The surface this binder covers is formed by two helical stretches of a putative Fis-like DNA-binding protein from Gammaproteobacteria, along with the loops beside them. Nonpolar side chains line the helices, with charged and polar groups scattered around them. The binder is a 94-residue helical minibinder.

Target sequence: MGPGPANDEPAAVSSSSGERTETLGQSVTRAVQNYLGAMEEQRVDDLYELVLTQVERPLLECAMRHTGDNQSRAAELLGVSRGTLRARLKKYGML

Starting binder: MSERERKKGIATIIAMAGFAPYLQSVLRDPSASREEKRFVAEQFLRGMRQAIEDARAAGVSPEEADRALREAIERNGLDFEEFRRELERFMRES

This is the structural model for those sequences.
């Protein structure tokens, strides 16, 4: 539902016991909507980085572990240039 | 600390709670491996712990942070005590 209705629909979580009822993308959508709602009239200027950090950091961490800290192989695994990977690792203090 | 920074701290906790239904659905998925369940749980806990630490640094009290977390989990359609127990049981057994 758009930003007007206050009706939460929890059905996806409890509708089918023992099955995955939500994708990761749906959870990101909810996190974004939660953040924007909680900020109300406050200026929001870092939404992209807020959300990206929650996903990107664990992604990079997993890729580096998987490749034994081999940056070239991790960059290949991630589908980015080594330069891009190094910049992101530096951003998160992972160098 | 400014009121904006305090509100941003609380909003970040609320944002991270948005991942809780996904985590619960993964924990309940019989086709998900124990390794996948552990990974998702650890990332959720890491992100939430960081959000709480940041909120505390912005002047949010422990009680205020705890209330924000519980209310956000429940606003997402989960029973907070059930979610907490389920996650704790999994982490203890893993």
């Amino acid at each position: 539902m758009g930003p007007g209705p206050a009706n939460d629909e929890p059905a996806a979580v409890s509708s089918s016991s023992g099955e995955r009822t939500e994708t990761l993308g749906q959870s990101v959508t909810r996190a974004v909507q939660n953040y924007l709602g909680a900020m109300e009239e406050q200026r929001v200027d870092d939404l992209y980085e807020l959300v990206l950090t929650q996903v990107e950091r664990p992604l990079l961490e997993c890729a580096m572990r998987h490749t034994g800290d081999n940056q070239s192989r991790a960059a290949e695994l991630l589908g980015v240039s080594r330069g891009t990977l190094r910049a992101r690792l530096k951003k998160y203090g992972m160098l | 600390m400014s009121e904006r920074e305090r509100k941003k701290g609380i909003a970040t906790i609320i944002a991270m709670a948005g991942f809780a239904p996904y985590l619960q659905s993964v924990l309940r998925d019989p086709s998900a491996s124990r390794e996948e369940k552990r990974f998702v749980a650890e990332q959720f806990l890491r992100g939430m712990r960081q959000a709480i630490e940041d909120a505390r640094a912005a002047g949010v009290s422990p009680e205020e942070a705890d209330r924000a977390l519980r209310e956000a989990i429940e606003r997402n359609g989960l029973d907070f005590e059930e979610f907490r127990r389920e996650l704790e049981r999994f982490m203890r057994e893993s």

The structures and the shifts in binding described here all come from computation, and none has been checked by experiment. Each design makes one or more replacements in the template, the best binder so far, and is compared with it.

## Design 1: R4H

R4H, near the start of the binder's first helix, is predicted to be neutral. Arginine forms a salt bridge with target D45 and a hydrogen bond to the backbone of target R43, but also sits near R43's positive charge. Histidine trades all this for a hydrogen bond to target Q42, so the losses and gains may cancel. The template is unchanged.

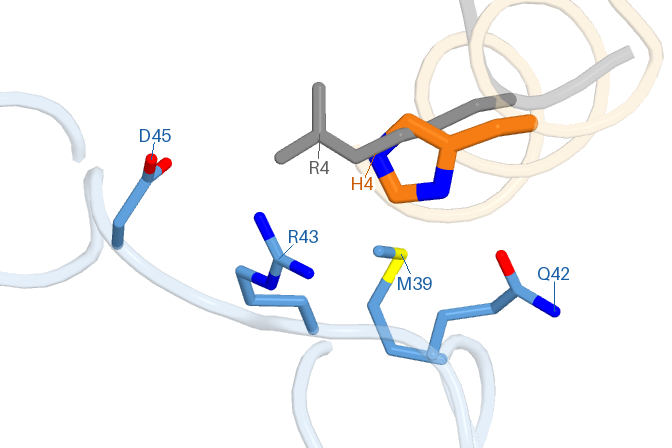
R4H beside target M39, Q42, R43 and D45, with the old side chain in gray, the new one in orange and target residues in blue. In every panel, a dashed line is a polar contact in that particular model; the text counts only contacts that most of the models share.

## Design 2: Y22D+V26I+P30D

Together, Y22D+V26I+P30D are expected to reduce affinity. In the template, Y22 lies across target E22, T23, L24 and S27, while V26 touches target R20 and P30 touches target G18. The variant has no reliable docked model. Swapping a broad ring for a small acid near target E22 is a plausible cause, though the three effects cannot be separated.

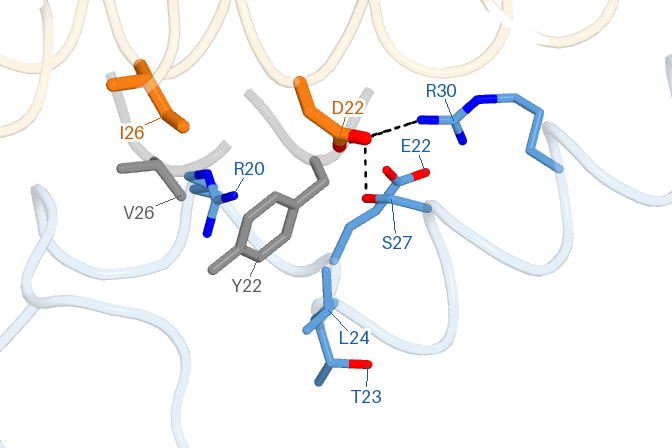
Y22D and V26I near target R20, E22, T23, L24, S27 and R30.

## Design 3: R46E

Reversing a charge in the second helix with R46E leaves predicted affinity about where it was. Arginine pairs with target E61 but lies close to the positive target R57. Glutamate rests against R57 and gives up the salt bridge. With both charges nearby, either side chain may be a compromise, and the template keeps R46.

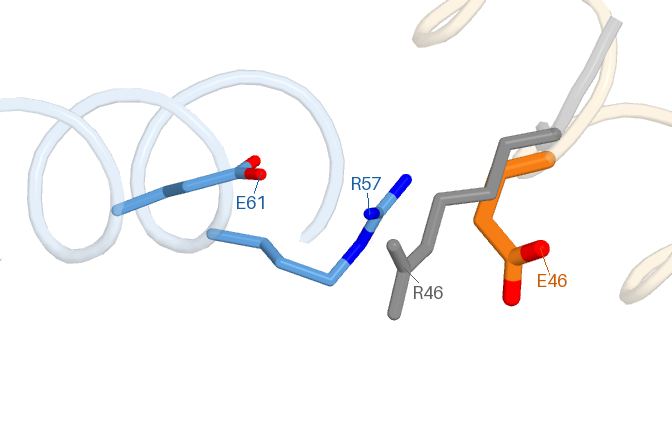
R46E with target R57 and E61.

## Design 4: S25W

S25W is predicted to be deleterious. The small serine, late in the first helix, sits against R20 in a target loop. With tryptophan there, the binder cannot be placed with confidence, perhaps because the ring needs more room than the loop allows.

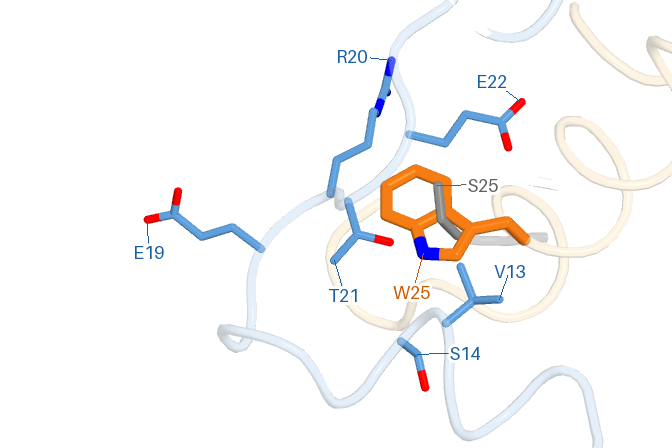
S25W among target V13, S14, E19, R20, T21 and E22.

## Design 5: A15P

A15P is expected to reduce affinity sharply. Alanine meets target Y35 from the middle of the binder's first helix, and no dependable complex emerges once it is replaced. Proline cannot donate a helical backbone hydrogen bond, so it probably distorts the helix that carries much of the interface.

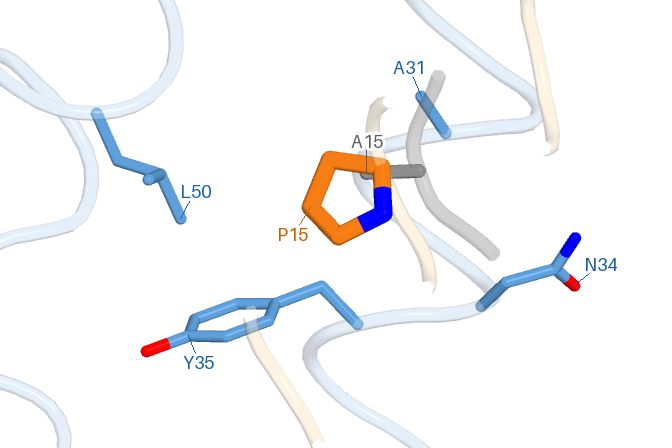
A15P near target A31, N34, Y35 and L50.

## Design 6: Y22F+D29Q+N76R

The combination Y22F+D29Q+N76R is predicted to be strongly deleterious, and its docking is uncertain. It removes the hydroxyl from binder Y22, the charge that pairs D29 with target R20, and the amide through which N76 hydrogen-bonds to target N34. It also puts an arginine where N76 touched target R30, which could cause repulsion. Any of these might contribute.

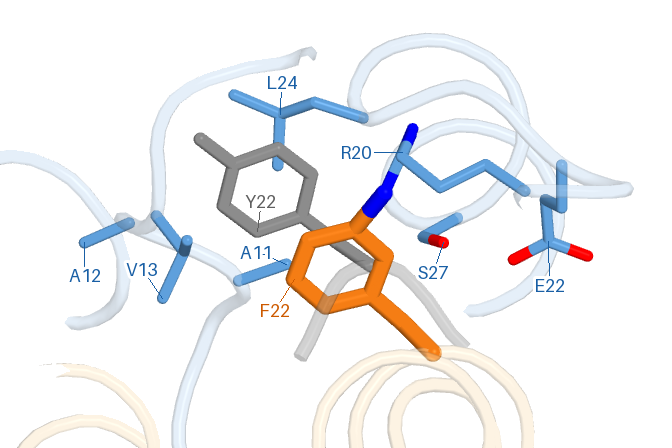
Y22F with target A11, A12, V13, R20, E22, L24 and S27.

## Design 7: F19L

Affinity is expected to fall with F19L. The phenylalanine covers target S27, V28 and A31, a patch of small side chains that a flat ring suits well. Leucine is also nonpolar but yields no trustworthy binding arrangement, which suggests that size and shape matter here.

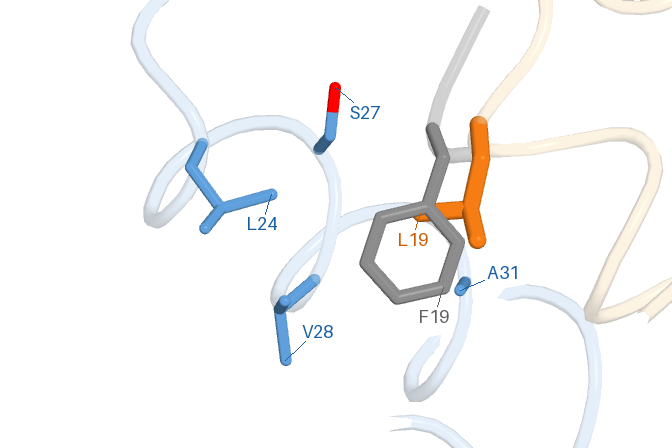
F19L facing target L24, S27, V28 and A31.

## Design 8: Y22W

Y22W is predicted to be neutral. Tryptophan covers the same target residues as tyrosine, E22, T23, L24 and S27, and keeps the backbone hydrogen bond to E22. Elsewhere, binder P30 and N76 lose contact with target G18 and R30, respectively. The site seems to accept a larger ring without rewarding it, and tyrosine stays.

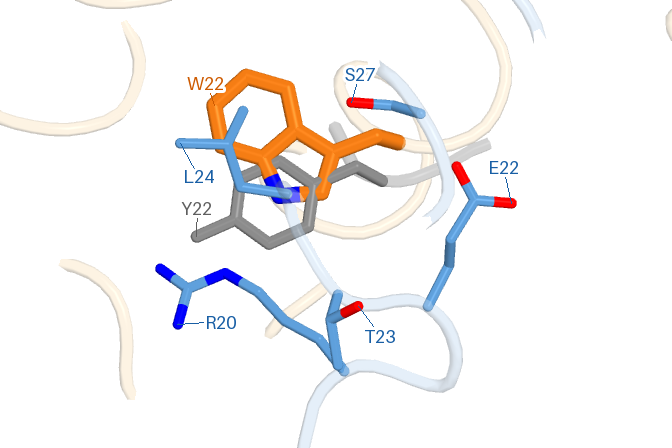
Y22W alongside target R20, E22, T23, L24 and S27.

## Design 9: A15L

With A15L, little change in affinity is expected. Leucine keeps the contact with target Y35 and also reaches target A31. However, the binder shifts, losing backbone hydrogen bonds to target N34 and E22 and the packing of its D29 against target R20. Those losses may offset the added nonpolar contact, and the replacement is not adopted here.

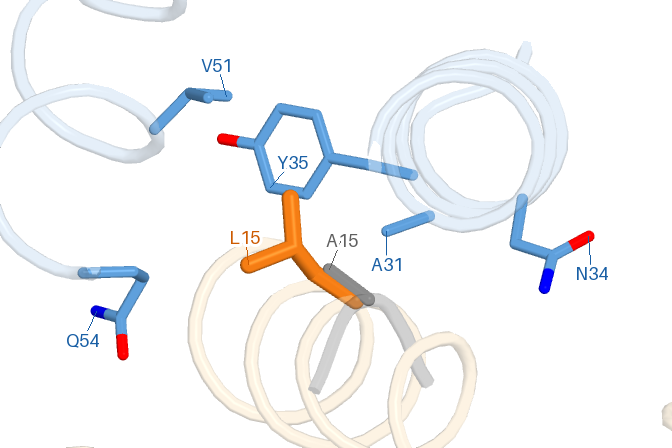
A15L near target A31, N34, Y35, V51 and Q54.

## Design 10: P30E+Q43L+R46T

P30E+Q43L+R46T is expected to enhance affinity substantially. In the binder's second helix, Q43 touched only target P58, whereas leucine also reaches L59, a nonpolar match for a nonpolar patch. Threonine at 46 gives up the salt bridge to target E61 but removes the positive charge near R57, fits against P58, E61 and C62, and hydrogen-bonds to R65. Binder E30 touches target G18, as proline did.

The first helix gains too, with T12 meeting target Q54 and F19 reaching target L24. A closer fit of the second helix is a likely explanation, but no replacement is tested alone. All three enter the new template.

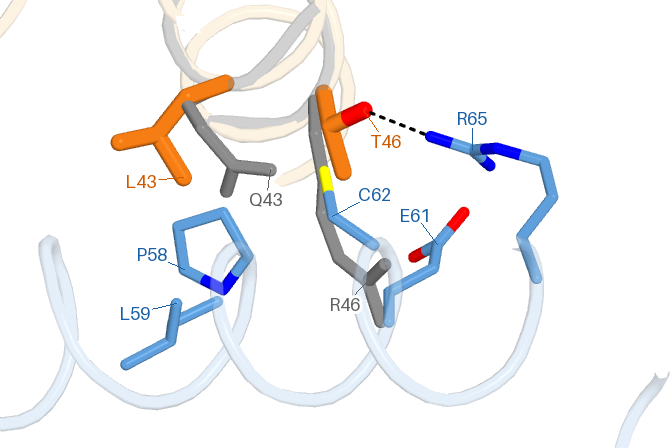
R46T and Q43L against target P58, L59, E61, C62 and R65, with the old binder laid onto the new pose.

## Design 11: A15R

A15R is predicted to be highly deleterious. Where alanine met target Y35, arginine brings a long, charged side chain, and the binder no longer docks convincingly. Burying a charge in these largely nonpolar surroundings is probably costly.

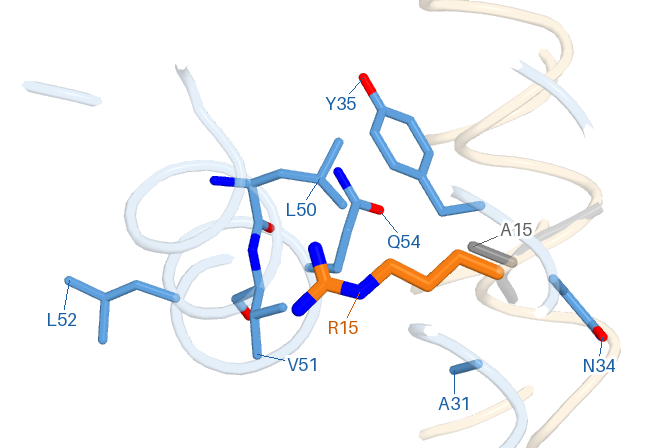
A15R near target A31, N34, Y35, L50, V51, L52 and Q54, with the variant laid onto the earlier design's pose.

## Design 12: K7F+A11L+D29N

A large drop in affinity is expected from K7F+A11L+D29N, which has no well-defined bound position. The replacements remove two salt bridges, from K7 to target E40 and from D29 to target R20. They also enlarge A11, which nestles among target Y35, A38 and M39. Lost charge pairing and crowding are both reasonable suspects.

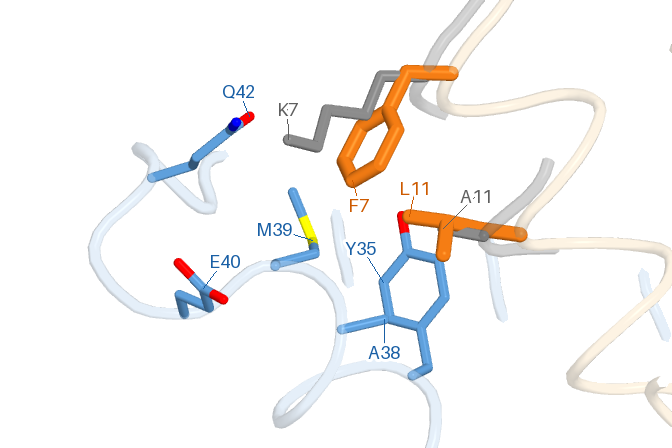
A11L and K7F beside target Y35, A38, M39, E40 and Q42.

## Design 13: R49Q

R49Q is predicted to be deleterious. In the current template, this second-helix arginine forms a salt bridge with target E61, while glutamine makes no lasting contact with the target. As a lone replacement, it offers fairly direct support for a positive charge here.

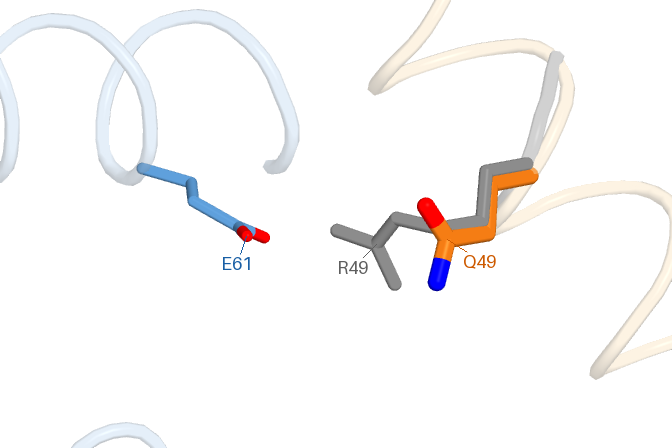
R49Q opposite target E61.

## Design 14: A15L

Made in the current template, A15L is predicted to be beneficial. Leucine again extends the contact from target Y35 to A31, although binder I14 loses its backbone hydrogen bond to target N34 and N76 no longer touches target R30. The same replacement was neutral in design 9, where the binder shifted. The remodelled interface may accommodate its bulk more easily. L15 joins the template.

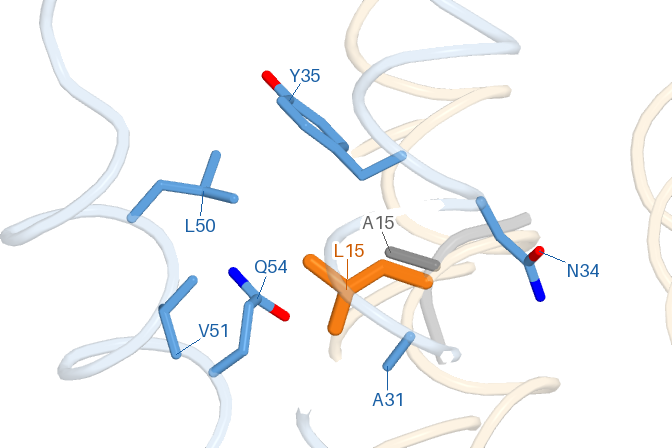
A15L among target A31, N34, Y35, L50, V51 and Q54.

## Design 15: K8Y

K8Y is expected to reduce affinity. Lysine lays its chain against target M39 and pairs its charge with target D46. Tyrosine touches target L50 instead, and binder A11 loses contact with target A38. The new packing apparently does not repay these losses.

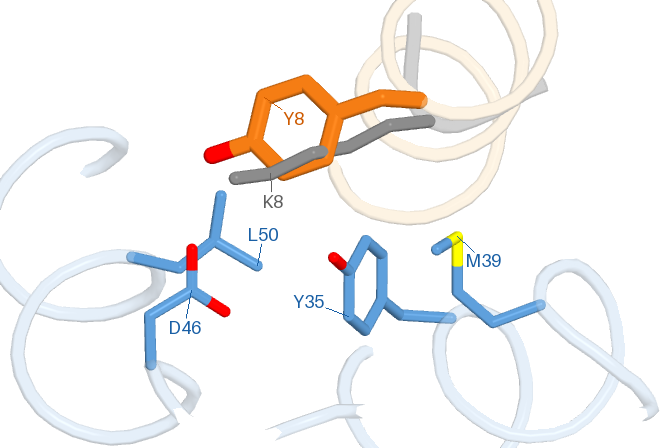
K8Y near target Y35, M39, D46 and L50.

## Design 16: R28D

R28D, at the end of the first helix, is predicted to be neutral. Arginine only grazes target S16, and aspartate finds no consistent partner. Charge seems to matter little at this fringe, and the template stays as it is.

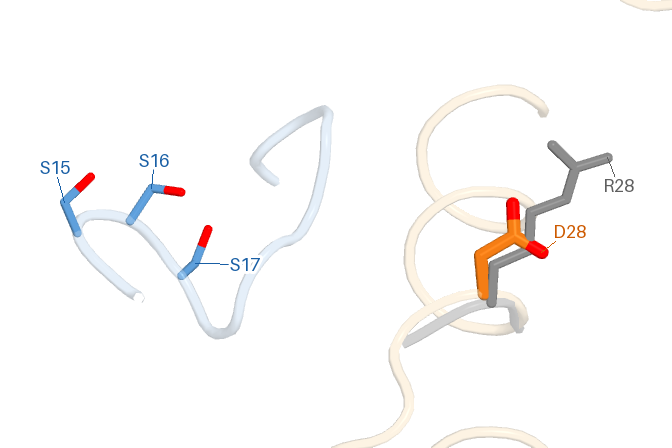
R28D beside target S15, S16 and S17.

## Design 17: G47F

The prediction for G47F is strongly deleterious. Glycine, in the second helix, just brushes target P58. Phenylalanine presses against target V55 and P58, and new contacts appear with target V32 and H66. Meanwhile, the first helix loses its contact with target A38 and both its packing and its hydrogen bond at target R30. The ring may act as a wedge, adding local contact while unseating the rest.

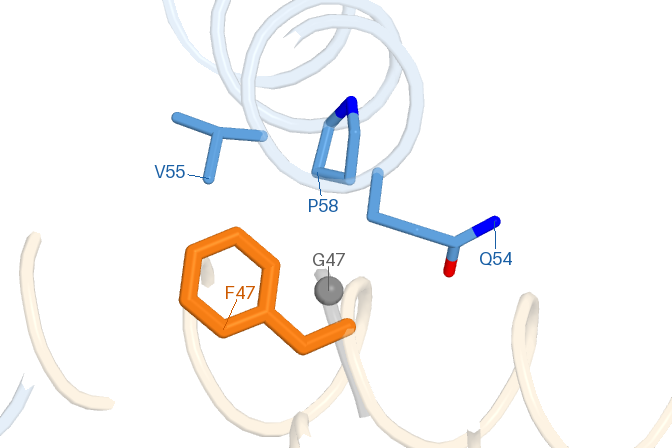
G47F against target Q54, V55 and P58.

## Design 18: R4L+L15D+E30S

R4L+L15D+E30S is expected to reduce affinity greatly. Leucine at 4 touches target Q42 but lacks arginine's hydrogen bond to the target R43 backbone. Serine at 30 bonds to the backbone of target G18, where glutamate no longer held a contact. Aspartate at 15 meets target A31, Y35 and Q54, putting a charge on the patch leucine covered. That mismatch is the likeliest cause, though it is not isolated.

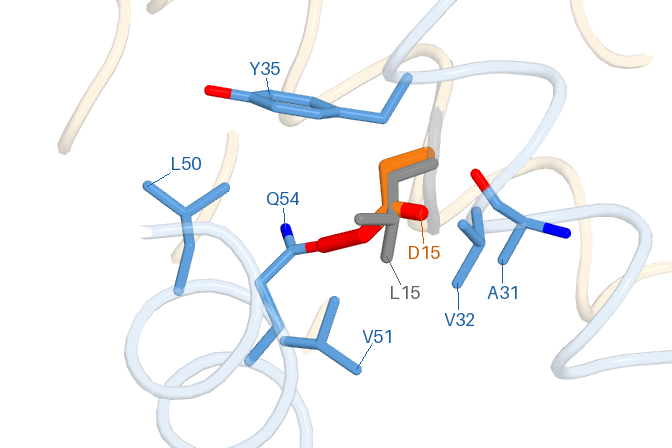
L15D with target A31, V32, Y35, L50, V51 and Q54.

## Design 19: T12L+L15V+S25N

T12L+L15V+S25N is predicted to be markedly deleterious. Leucine at 12 keeps the contact with target Q54, adds a backbone hydrogen bond to it and reaches L50. Valine at 15 touches target Y35 and Q54 but not A31, and asparagine at 25, where serine made only glancing contact, rests on target E22. Binder K7 and A11 lose contacts with target Q42, A38 and M39, suggesting that the replacements collectively loosen the start of the helix.

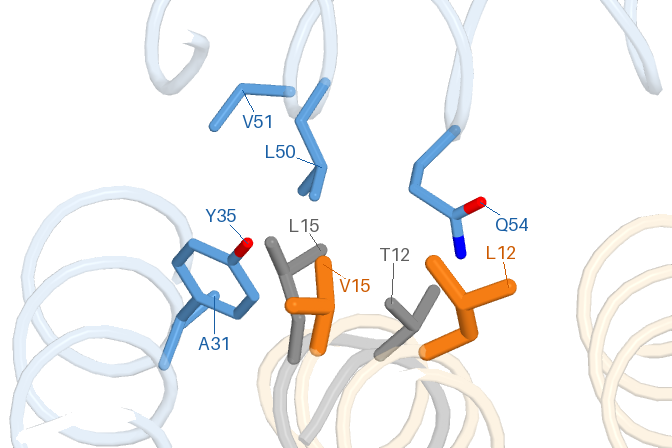
L15V and T12L near target A31, Y35, L50, V51 and Q54.

## What the target wants from a binder

The best binder overall is design 14, which carries A15L+P30E+Q43L+R46T. Its modelled interface is confident, and its predicted affinity is much higher than that of the starting binder.

Final binder: MSERERKKGIATIILMAGFAPYLQSVLRDESASREEKRFVAELFLTGMRQAIEDARAAGVSPEEADRALREAIERNGLDFEEFRRELERFMRES

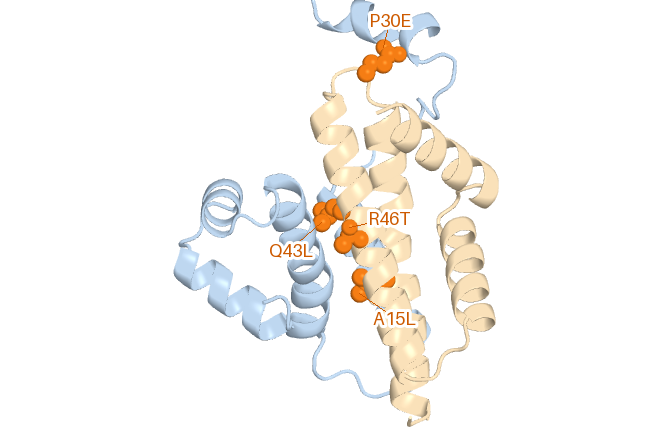
The final complex, with the target in pale blue, the binder in pale orange and side chains that differ from the start as orange spheres.

The predictions favor a first helix that lays well-fitted nonpolar side chains along the target from L24 to M39. That means phenylalanine at binder position 19 and tyrosine or tryptophan at 22. Leucine at 15 covers target A31 and Y35, with a benefit seen only after design 10's replacements. Alanine remains at 11, although a larger residue there was tested only in combination.

On the second helix, they favor L43 and T46, introduced together, against the target patch of P58, L59 and C62, with threonine also bonding to R65. Around these nonpolar contacts, binder K8 and R49 are worth keeping for their pairing with target D46 and E61. Binder K7 and D54 make similar pairs with target E40 and R57, while position 28 appears tolerant.

The predictions argue against proline or a charge at 15, a leucine in place of the ring at 19, and bulky aromatics at 25 or 47. Extra contact appears to help only when the rest of the binder stays seated.